Student: The target is a bacterial DNA-binding protein, and the binder is a nanobody; both are numbered sequentially along the chains shown.
Target sequence: MNQEVLDNLQLAERWKLIGTQTAIAKRFQRLRALPKSNPRHLKAFKIGNQARYRLLDIMEYEDRNAQRSRRTIGSNQASR
Starting nanobody, the first template: EVQLVESGGGLVQAGGSLRLSCVASGIIIRSSAMAWYRQPPGNERDWVATIYKDMTAYADSVKGRFTVSRDNAKNTLYLQMNSLEPEDTATYYCWDYNSRIWGQGTLVTVSS

Modelled complex:
Amino acid sequence: MNQEVLDNLQLAERWKLIGTQTAIAKRFQRLRALPKSNPRHLKAFKIGNQARYRLLDIMEYEDRNAQRSRRTIGSNQASR
Amino acid sequence: EVQLVESGGGLVQAGGSLRLSCVASGIIIRSSAMAWYRQPPGNERDWVATIYKDMTAYADSVKGRFTVSRDNAKNTLYLQMNSLEPEDTATYYCWDYNSRIWGQGTLVTVSS
């Protein structure tokens, strides 16, 4: 089953990250190196030496981490 | 049994708009990852858009022109297509990642 796949540049664009390509790549490398039990662990695979990200894995990452941020923001905004 | 039924296709002039629908039965789309794909005549099926919870993603060729959404009460997935181009001509398919079921497709033809 094929899933849509992002590279580092596409993921940085999706997350609107600001910084040099080198700094962004190091940030992703640190996230990939986190233990799999850590909710900030960035799941990836490789084609040659280059990290790649399956779209659904990225969306699950976003849900896992946005739910924590959203719950905090929602509490500050009252019950909306 | 899971079924996905696409509708809303037709003939439209370039620059026009269409909204496609995909009515799901046998699944609850609120918690599913779902996608739109399209198959231009004589070509492979290409990814168009994916929606999962509040998150969406689009192929570069449709960004800014197409919007995927859903109505959980009607268990229906939508694709709003604006600024249509002849290159958007294709059969459009709805896909559910969990059940791995395709719909039957709906034909969109964009004329110059």
Every structure and every binding effect discussed here is a computer prediction, not a measurement.

Student: The first trial makes two substitutions in CDR2 of the nanobody, Y52M and K53H. What happens?

Tutor: Predicted affinity is much lower, so the template stays as it is. In the template, the binder's Tyr52 lies against the target's Met59 and Glu60, while its Lys53 forms a salt bridge with the target's Asp63. The model finds no reliable placement for the variant, so there are no new contacts to compare. Histidine is a weaker positive partner for an aspartate than lysine is, which may contribute, but the trial cannot separate the two changes.

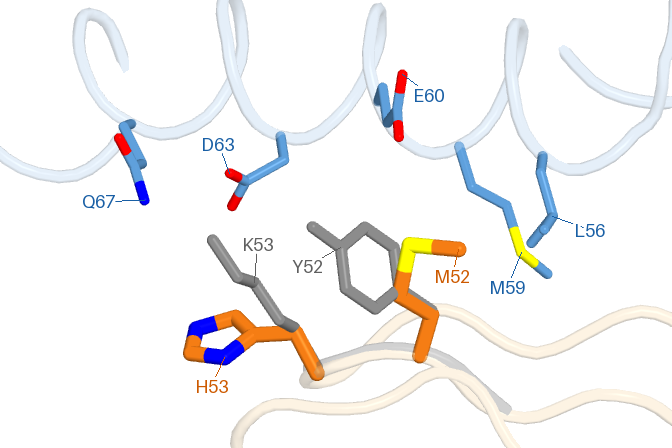
Y52M and K53H laid onto the earlier design's pose, with the old side chains in gray, the new ones in orange and target residues including Met59, Glu60 and Asp63 in blue. These views use one predicted model apiece and draw its polar contacts as dashes; the text counts only contacts that most of the models share.

Student: Next come M55G and T56F, also in CDR2. How does this pair compare with the template?

Tutor: It is far less likely to bind, by the model, and is not carried forward. Met55 of the binder touches the target's Met59, Glu62 and Asp63, and the backbone of Thr56 hydrogen-bonds to the target's Arg14. With both residues changed, the predicted docking is no longer dependable. Glycine has no side chain to cover Met59, a plausible part of the problem, though phenylalanine at 56 could matter just as much.

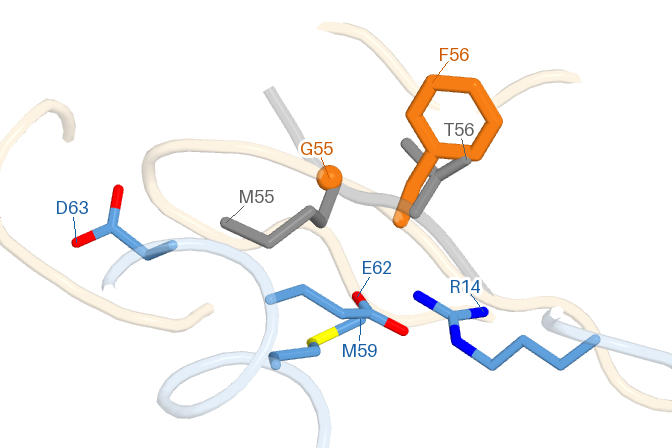
M55G and T56F laid onto the earlier design's pose, with target residues Arg14, Met59, Glu62 and Asp63.

Student: Now Y52L alone. Does leucine do the job of tyrosine here?

Tutor: Not in this template: the variant is expected to be a weaker binder, and Tyr52 stays. Leu52 still rests against the target's Met59 and Glu60, but the neighboring Thr50 of the binder loses its contact with the target's Leu55. Leucine is nonpolar, yet smaller than tyrosine, so it may support this part of the interface less well.

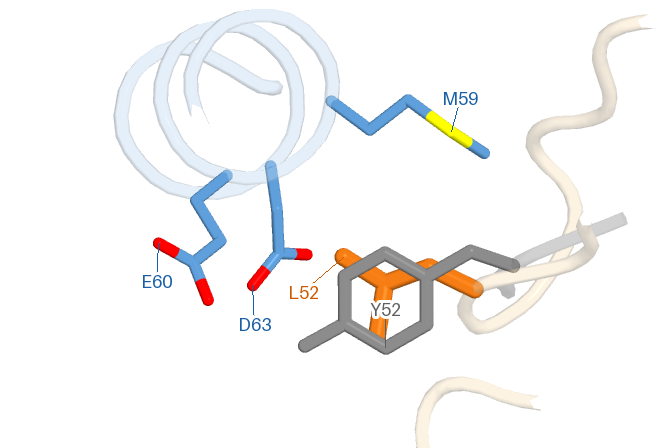
Y52L, with target residues Met59, Glu60 and Asp63.

Student: The next substitution is T50V, again in CDR2. What does it do?

Tutor: Predicted affinity decreases, and the template is unchanged. Thr50 touches both Leu55 and Met59 of the target; Val50 keeps only Met59. Tyr52 picks up the target's Leu56, but Met55 lets go of Glu62 and the backbone of Thr56 loses its hydrogen bond to Arg14. Those losses nearby probably outweigh the one gain.

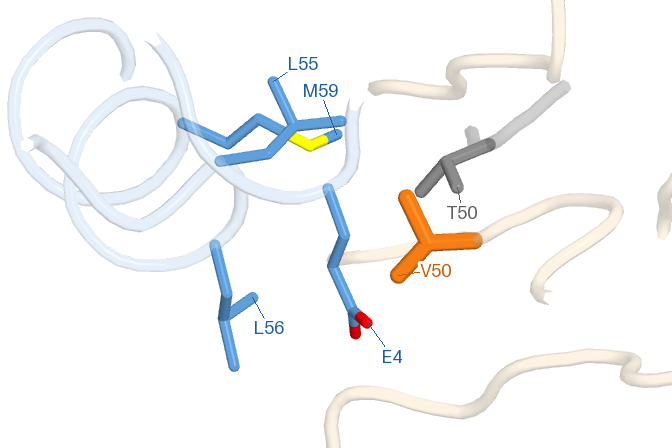
T50V, with target residues Glu4, Leu55, Leu56 and Met59.

Student: W95T moves to CDR3. What does the model say about this one?

Tutor: Predicted affinity is higher, so W95T joins the template. Neither Trp95 nor Thr95 has a lasting contact with the target. What does appear is a hydrogen bond from the backbone of the binder's Asp60, in the framework, to the target's Gln3. The contacts do not show how position 95 brings this about; an indirect effect of swapping a bulky aromatic for a small polar residue is possible.

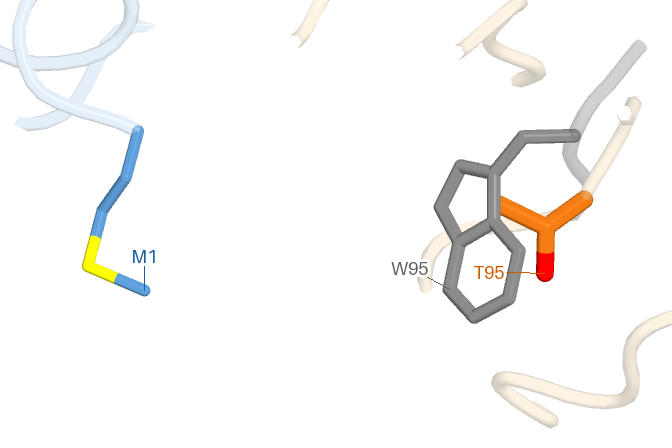
W95T, with target residue Met1.

Student: Position 50 again, this time T50L in the updated template. Does a larger nonpolar side chain change the picture?

Tutor: It changes the contacts, but the variant is expected to be a weaker binder, so Thr50 remains. Leu50 reaches the target's Leu55, Leu56 and Met59, Tyr52 also meets Leu56, and the binder's Arg100 gains a salt bridge with the target's Glu4. Against that, Met55 loses Glu62 and the Thr56 backbone loses Arg14, the same two losses seen with valine. They may cost more than the added contacts bring.

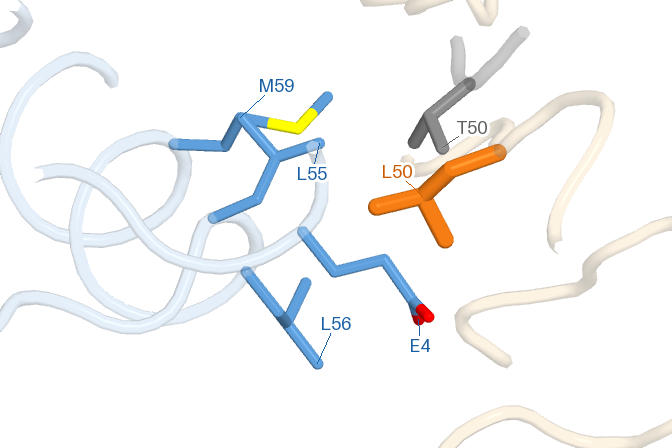
T50L, with target residues Glu4, Leu55, Leu56 and Met59.

Student: The next trial pairs T56I in CDR2 with Y97F in CDR3. How does it fare?

Tutor: By the model, it is much less likely to bind; the template holds. Before the change, the Thr56 backbone bonds to Arg14 of the target, while Tyr97 hydrogen-bonds to the target's Glu4 and lies against its Leu56. The variant has no trustworthy docked position. Phenylalanine lacks tyrosine's hydroxyl and cannot replace its hydrogen bond, which may hurt, but the effect of T56I is not isolated.

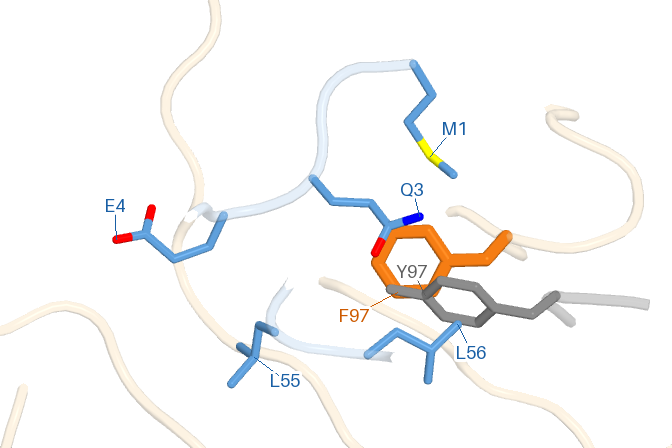
Y97F, from the trial pairing it with T56I, with target residues including Gln3, Glu4, Leu55 and Leu56.

Student: A33W puts a tryptophan in CDR1. What is the result?

Tutor: A large drop in predicted affinity, and Ala33 is kept. This small residue sits against the target's Leu56. With tryptophan there, the model cannot place the binder with any certainty. The likeliest reason is size: a very large side chain replaces a very small one at a point of close contact.

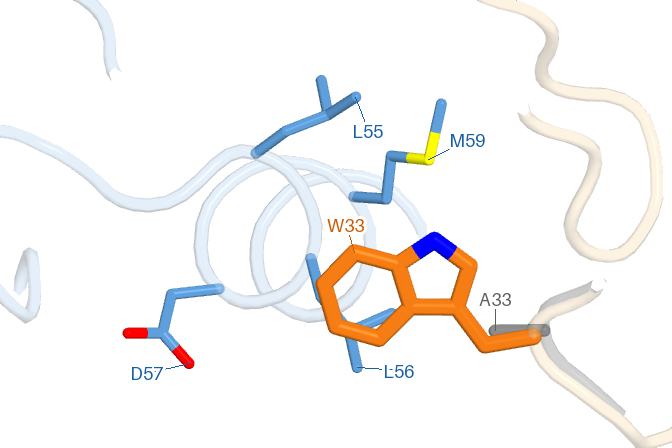
A33W laid onto the earlier design's pose, with target residues Leu55, Leu56, Asp57 and Met59.

Student: T56N tests position 56 by itself. Is there a difference?

Tutor: Essentially none: predicted affinity is about level, and the template keeps threonine. The hydrogen bond to the target's Arg14 comes from the binder's backbone, and it survives the substitution. That fits a position where a modest polar side chain can be exchanged without much consequence.

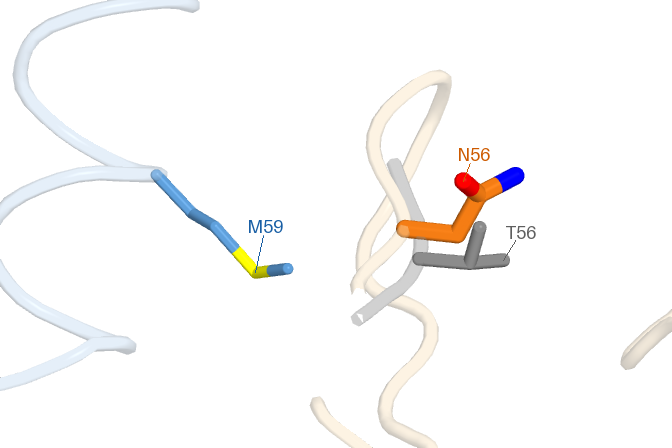
T56N, with target residue Met59.

Student: Y52R brings a positive charge to position 52. Glu60 is close by, so how does it do?

Tutor: The variant is expected to be a far weaker binder, and Tyr52 stays. Tyrosine touches the target's Met59 as well as Glu60, and the arginine variant yields no pose the model trusts. The acidic neighbor might seem to favor arginine, but a charged side chain is a poor match for nonpolar Met59, which may be what counts.

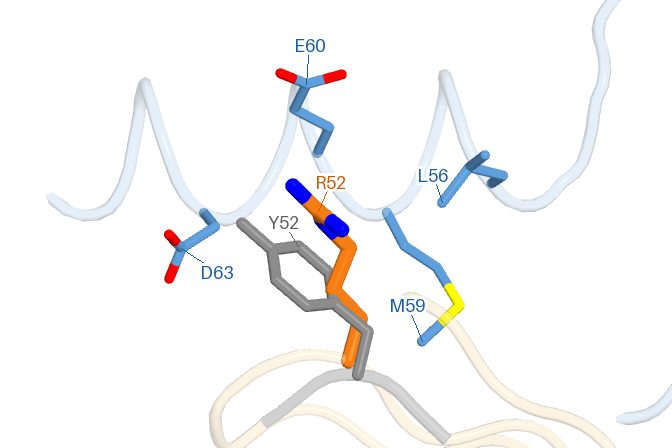
Y52R, with target residues Leu56, Met59, Glu60 and Asp63.

Student: M55I exchanges one nonpolar side chain for another in CDR2. What follows?

Tutor: Predicted affinity increases, and M55I enters the template. Ile55 keeps all three of methionine's contacts, with the target's Met59, Glu62 and Asp63, while Thr50 loses its touch on Leu55. The contact list therefore does not explain the gain. Isoleucine's branched, less flexible side chain may simply suit the spot better.

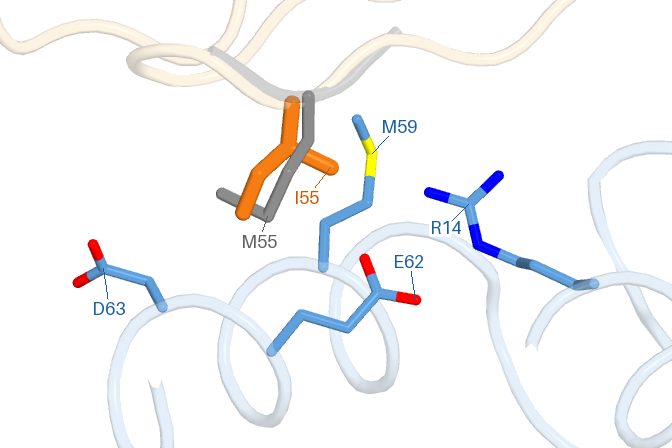
M55I, with target residues Arg14, Met59, Glu62 and Asp63.

Student: With Ile55 in place, Y52H is tried. How does histidine compare with tyrosine?

Tutor: Much worse: the model rates it far less likely to bind, so the template does not change. Tyr52 now rests against the target's Met59, Glu60 and Asp63, and the histidine variant gives no dependable docking to set beside it. Histidine is smaller and more polar than tyrosine, so it probably covers Met59 less well.

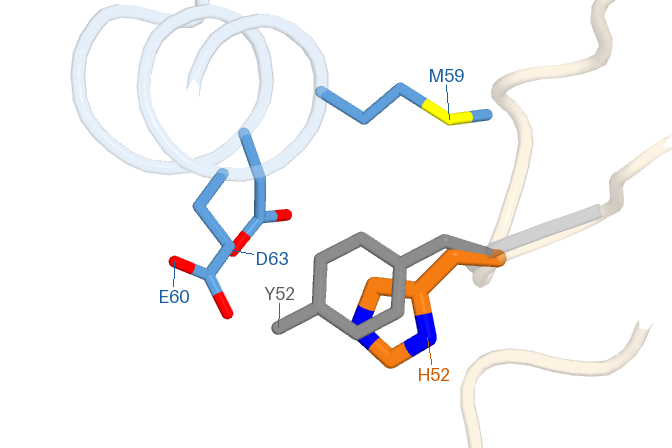
Y52H laid onto the earlier design's pose, with target residues Met59, Glu60 and Asp63.

Student: T50L and Y52L now go in together. Each has been tried alone in an earlier template; what happens to the pair?

Tutor: The pair is expected to be a stronger binder, and both substitutions are carried forward. Leu50 touches the target's Leu55 as well as Met59, where Thr50 had only Met59. Leu52 keeps Met59 and Glu60 but gives up Asp63. In CDR3, Tyr97 now also rests against Glu4, and Arg100 forms a salt bridge with it. The two leucines may fit together better than either fits beside the original neighbor. Still, Ile55 is also new since the single trials, so the pairing cannot take all the credit.

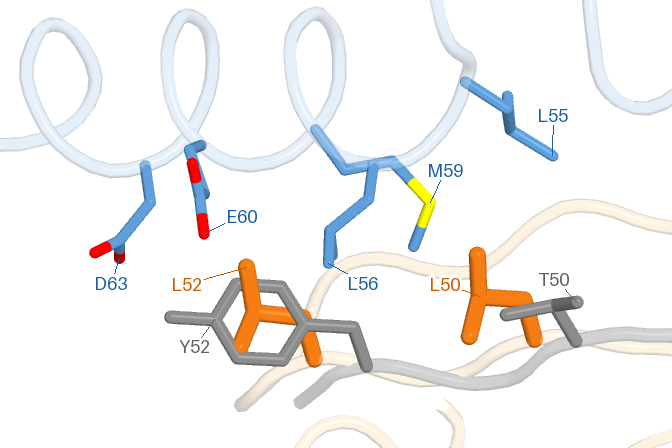
T50L and Y52L, with target residues Leu55, Leu56, Met59, Glu60 and Asp63.

Student: I55R places arginine near the target's Glu62 and Asp63. Does the charge help?

Tutor: No, predicted affinity falls sharply, and Ile55 stays. Isoleucine touches those two acids and Met59, whereas the arginine variant has no convincing pose. As at position 52, the loss of a nonpolar side chain against Met59 may outweigh any attraction between opposite charges.

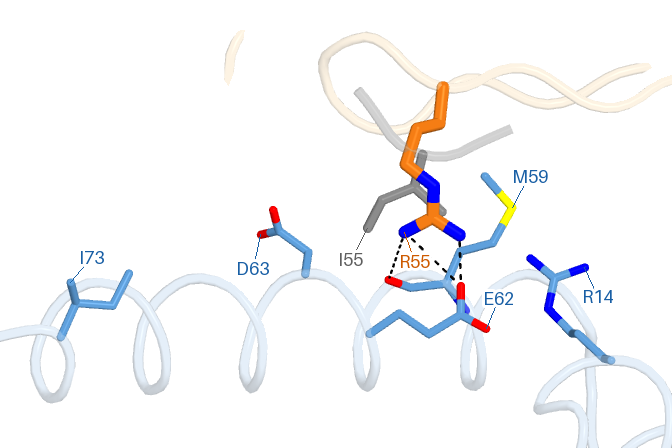
I55R, with target residues Arg14, Met59, Glu62, Asp63 and Ile73.

Student: S31T is a small change in CDR1. Does it register?

Tutor: Hardly: the two are predicted to bind about equally well, and the template keeps serine. Neither side chain has a stable contact with the target, and the two are chemically alike, so little change is unsurprising.

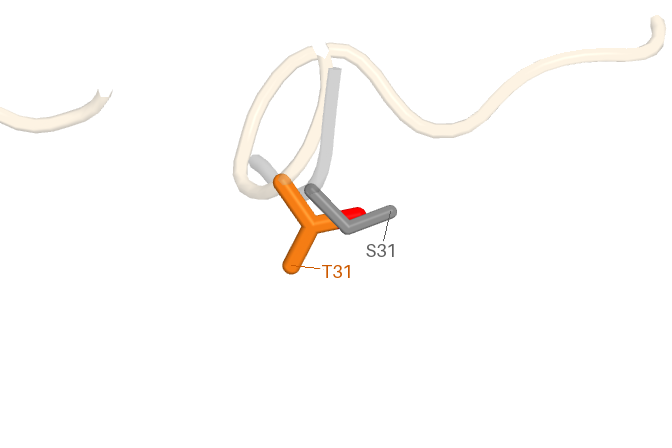
S31T, with no target residue close enough to be drawn.

Student: Y97S changes CDR3 position 97 alone. What becomes of the binder?

Tutor: It is expected to bind far more weakly, and Tyr97 is retained. Tyrosine hydrogen-bonds to the target's Glu4 and also lies against Glu4 and Leu56; with serine, the model no longer settles on a docking. Serine keeps a hydroxyl but has no aromatic ring, so the lost bulk is a likely cause.

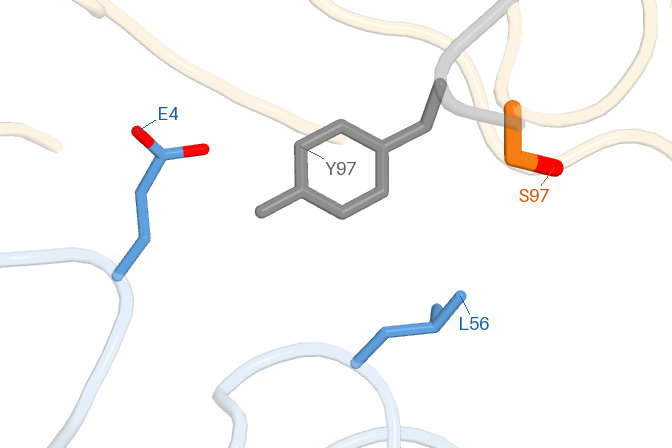
Y97S laid onto the earlier design's pose, with target residues Glu4 and Leu56.

Student: Which design stands as the overall best, and what does it contain?

Tutor: It is the template holding W95T, M55I, T50L and Y52L, and its predicted affinity is far higher than that of the starting nanobody.
Best design: EVQLVESGGGLVQAGGSLRLSCVASGIIIRSSAMAWYRQPPGNERDWVALILKDITAYADSVKGRFTVSRDNAKNTLYLQMNSLEPEDTATYYCTDYNSRIWGQGTLVTVSS

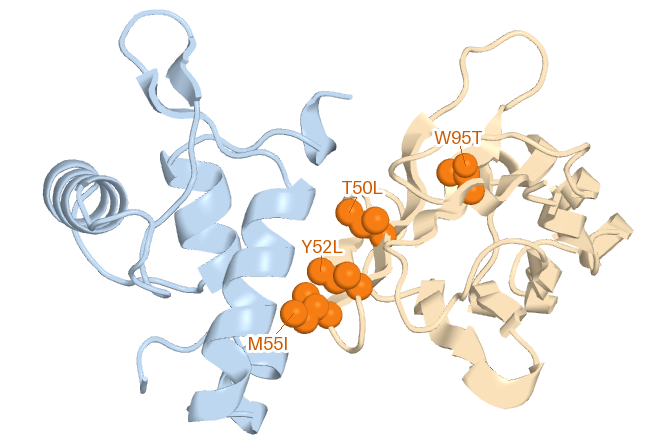
The whole final complex, with the target in pale blue, the binder in pale orange and the side chains that differ from the start as orange spheres.

Student: So what does this target want from a binder?

Tutor: The predictions favor a nonpolar CDR2 surface against the target's Leu55 and Met59, bordered by charged and polar contacts. At position 55, isoleucine does best, and arginine fares badly despite the acids nearby. At position 52, tyrosine or leucine can serve, depending on the neighbors, while arginine and histidine do not. Leucine at 50 is favored only alongside Leu52 and Ile55; alone, in an earlier template, it is predicted to weaken binding, as valine does.

Around that center, Lys53 pairs with the target's Asp63 and is best left alone, though its one substitution came with another. Tyr97 should stay aromatic and probably keep its hydroxyl; only the loss of the ring is tested by itself. It works at the target's Glu4, where the framework's Tyr37 also hydrogen-bonds and Arg100 adds a salt bridge. Position 33 wants a small residue near Leu56, and tryptophan is to be avoided.

Position 56 contributes through its backbone, so threonine or asparagine will do; the bulkier nonpolar choices appear only in failed pairs and remain unresolved. Position 31 tolerates a small polar exchange. Position 95 is a reminder that a residue without steady target contact can still matter: threonine is favored over tryptophan there, for reasons the contacts leave open.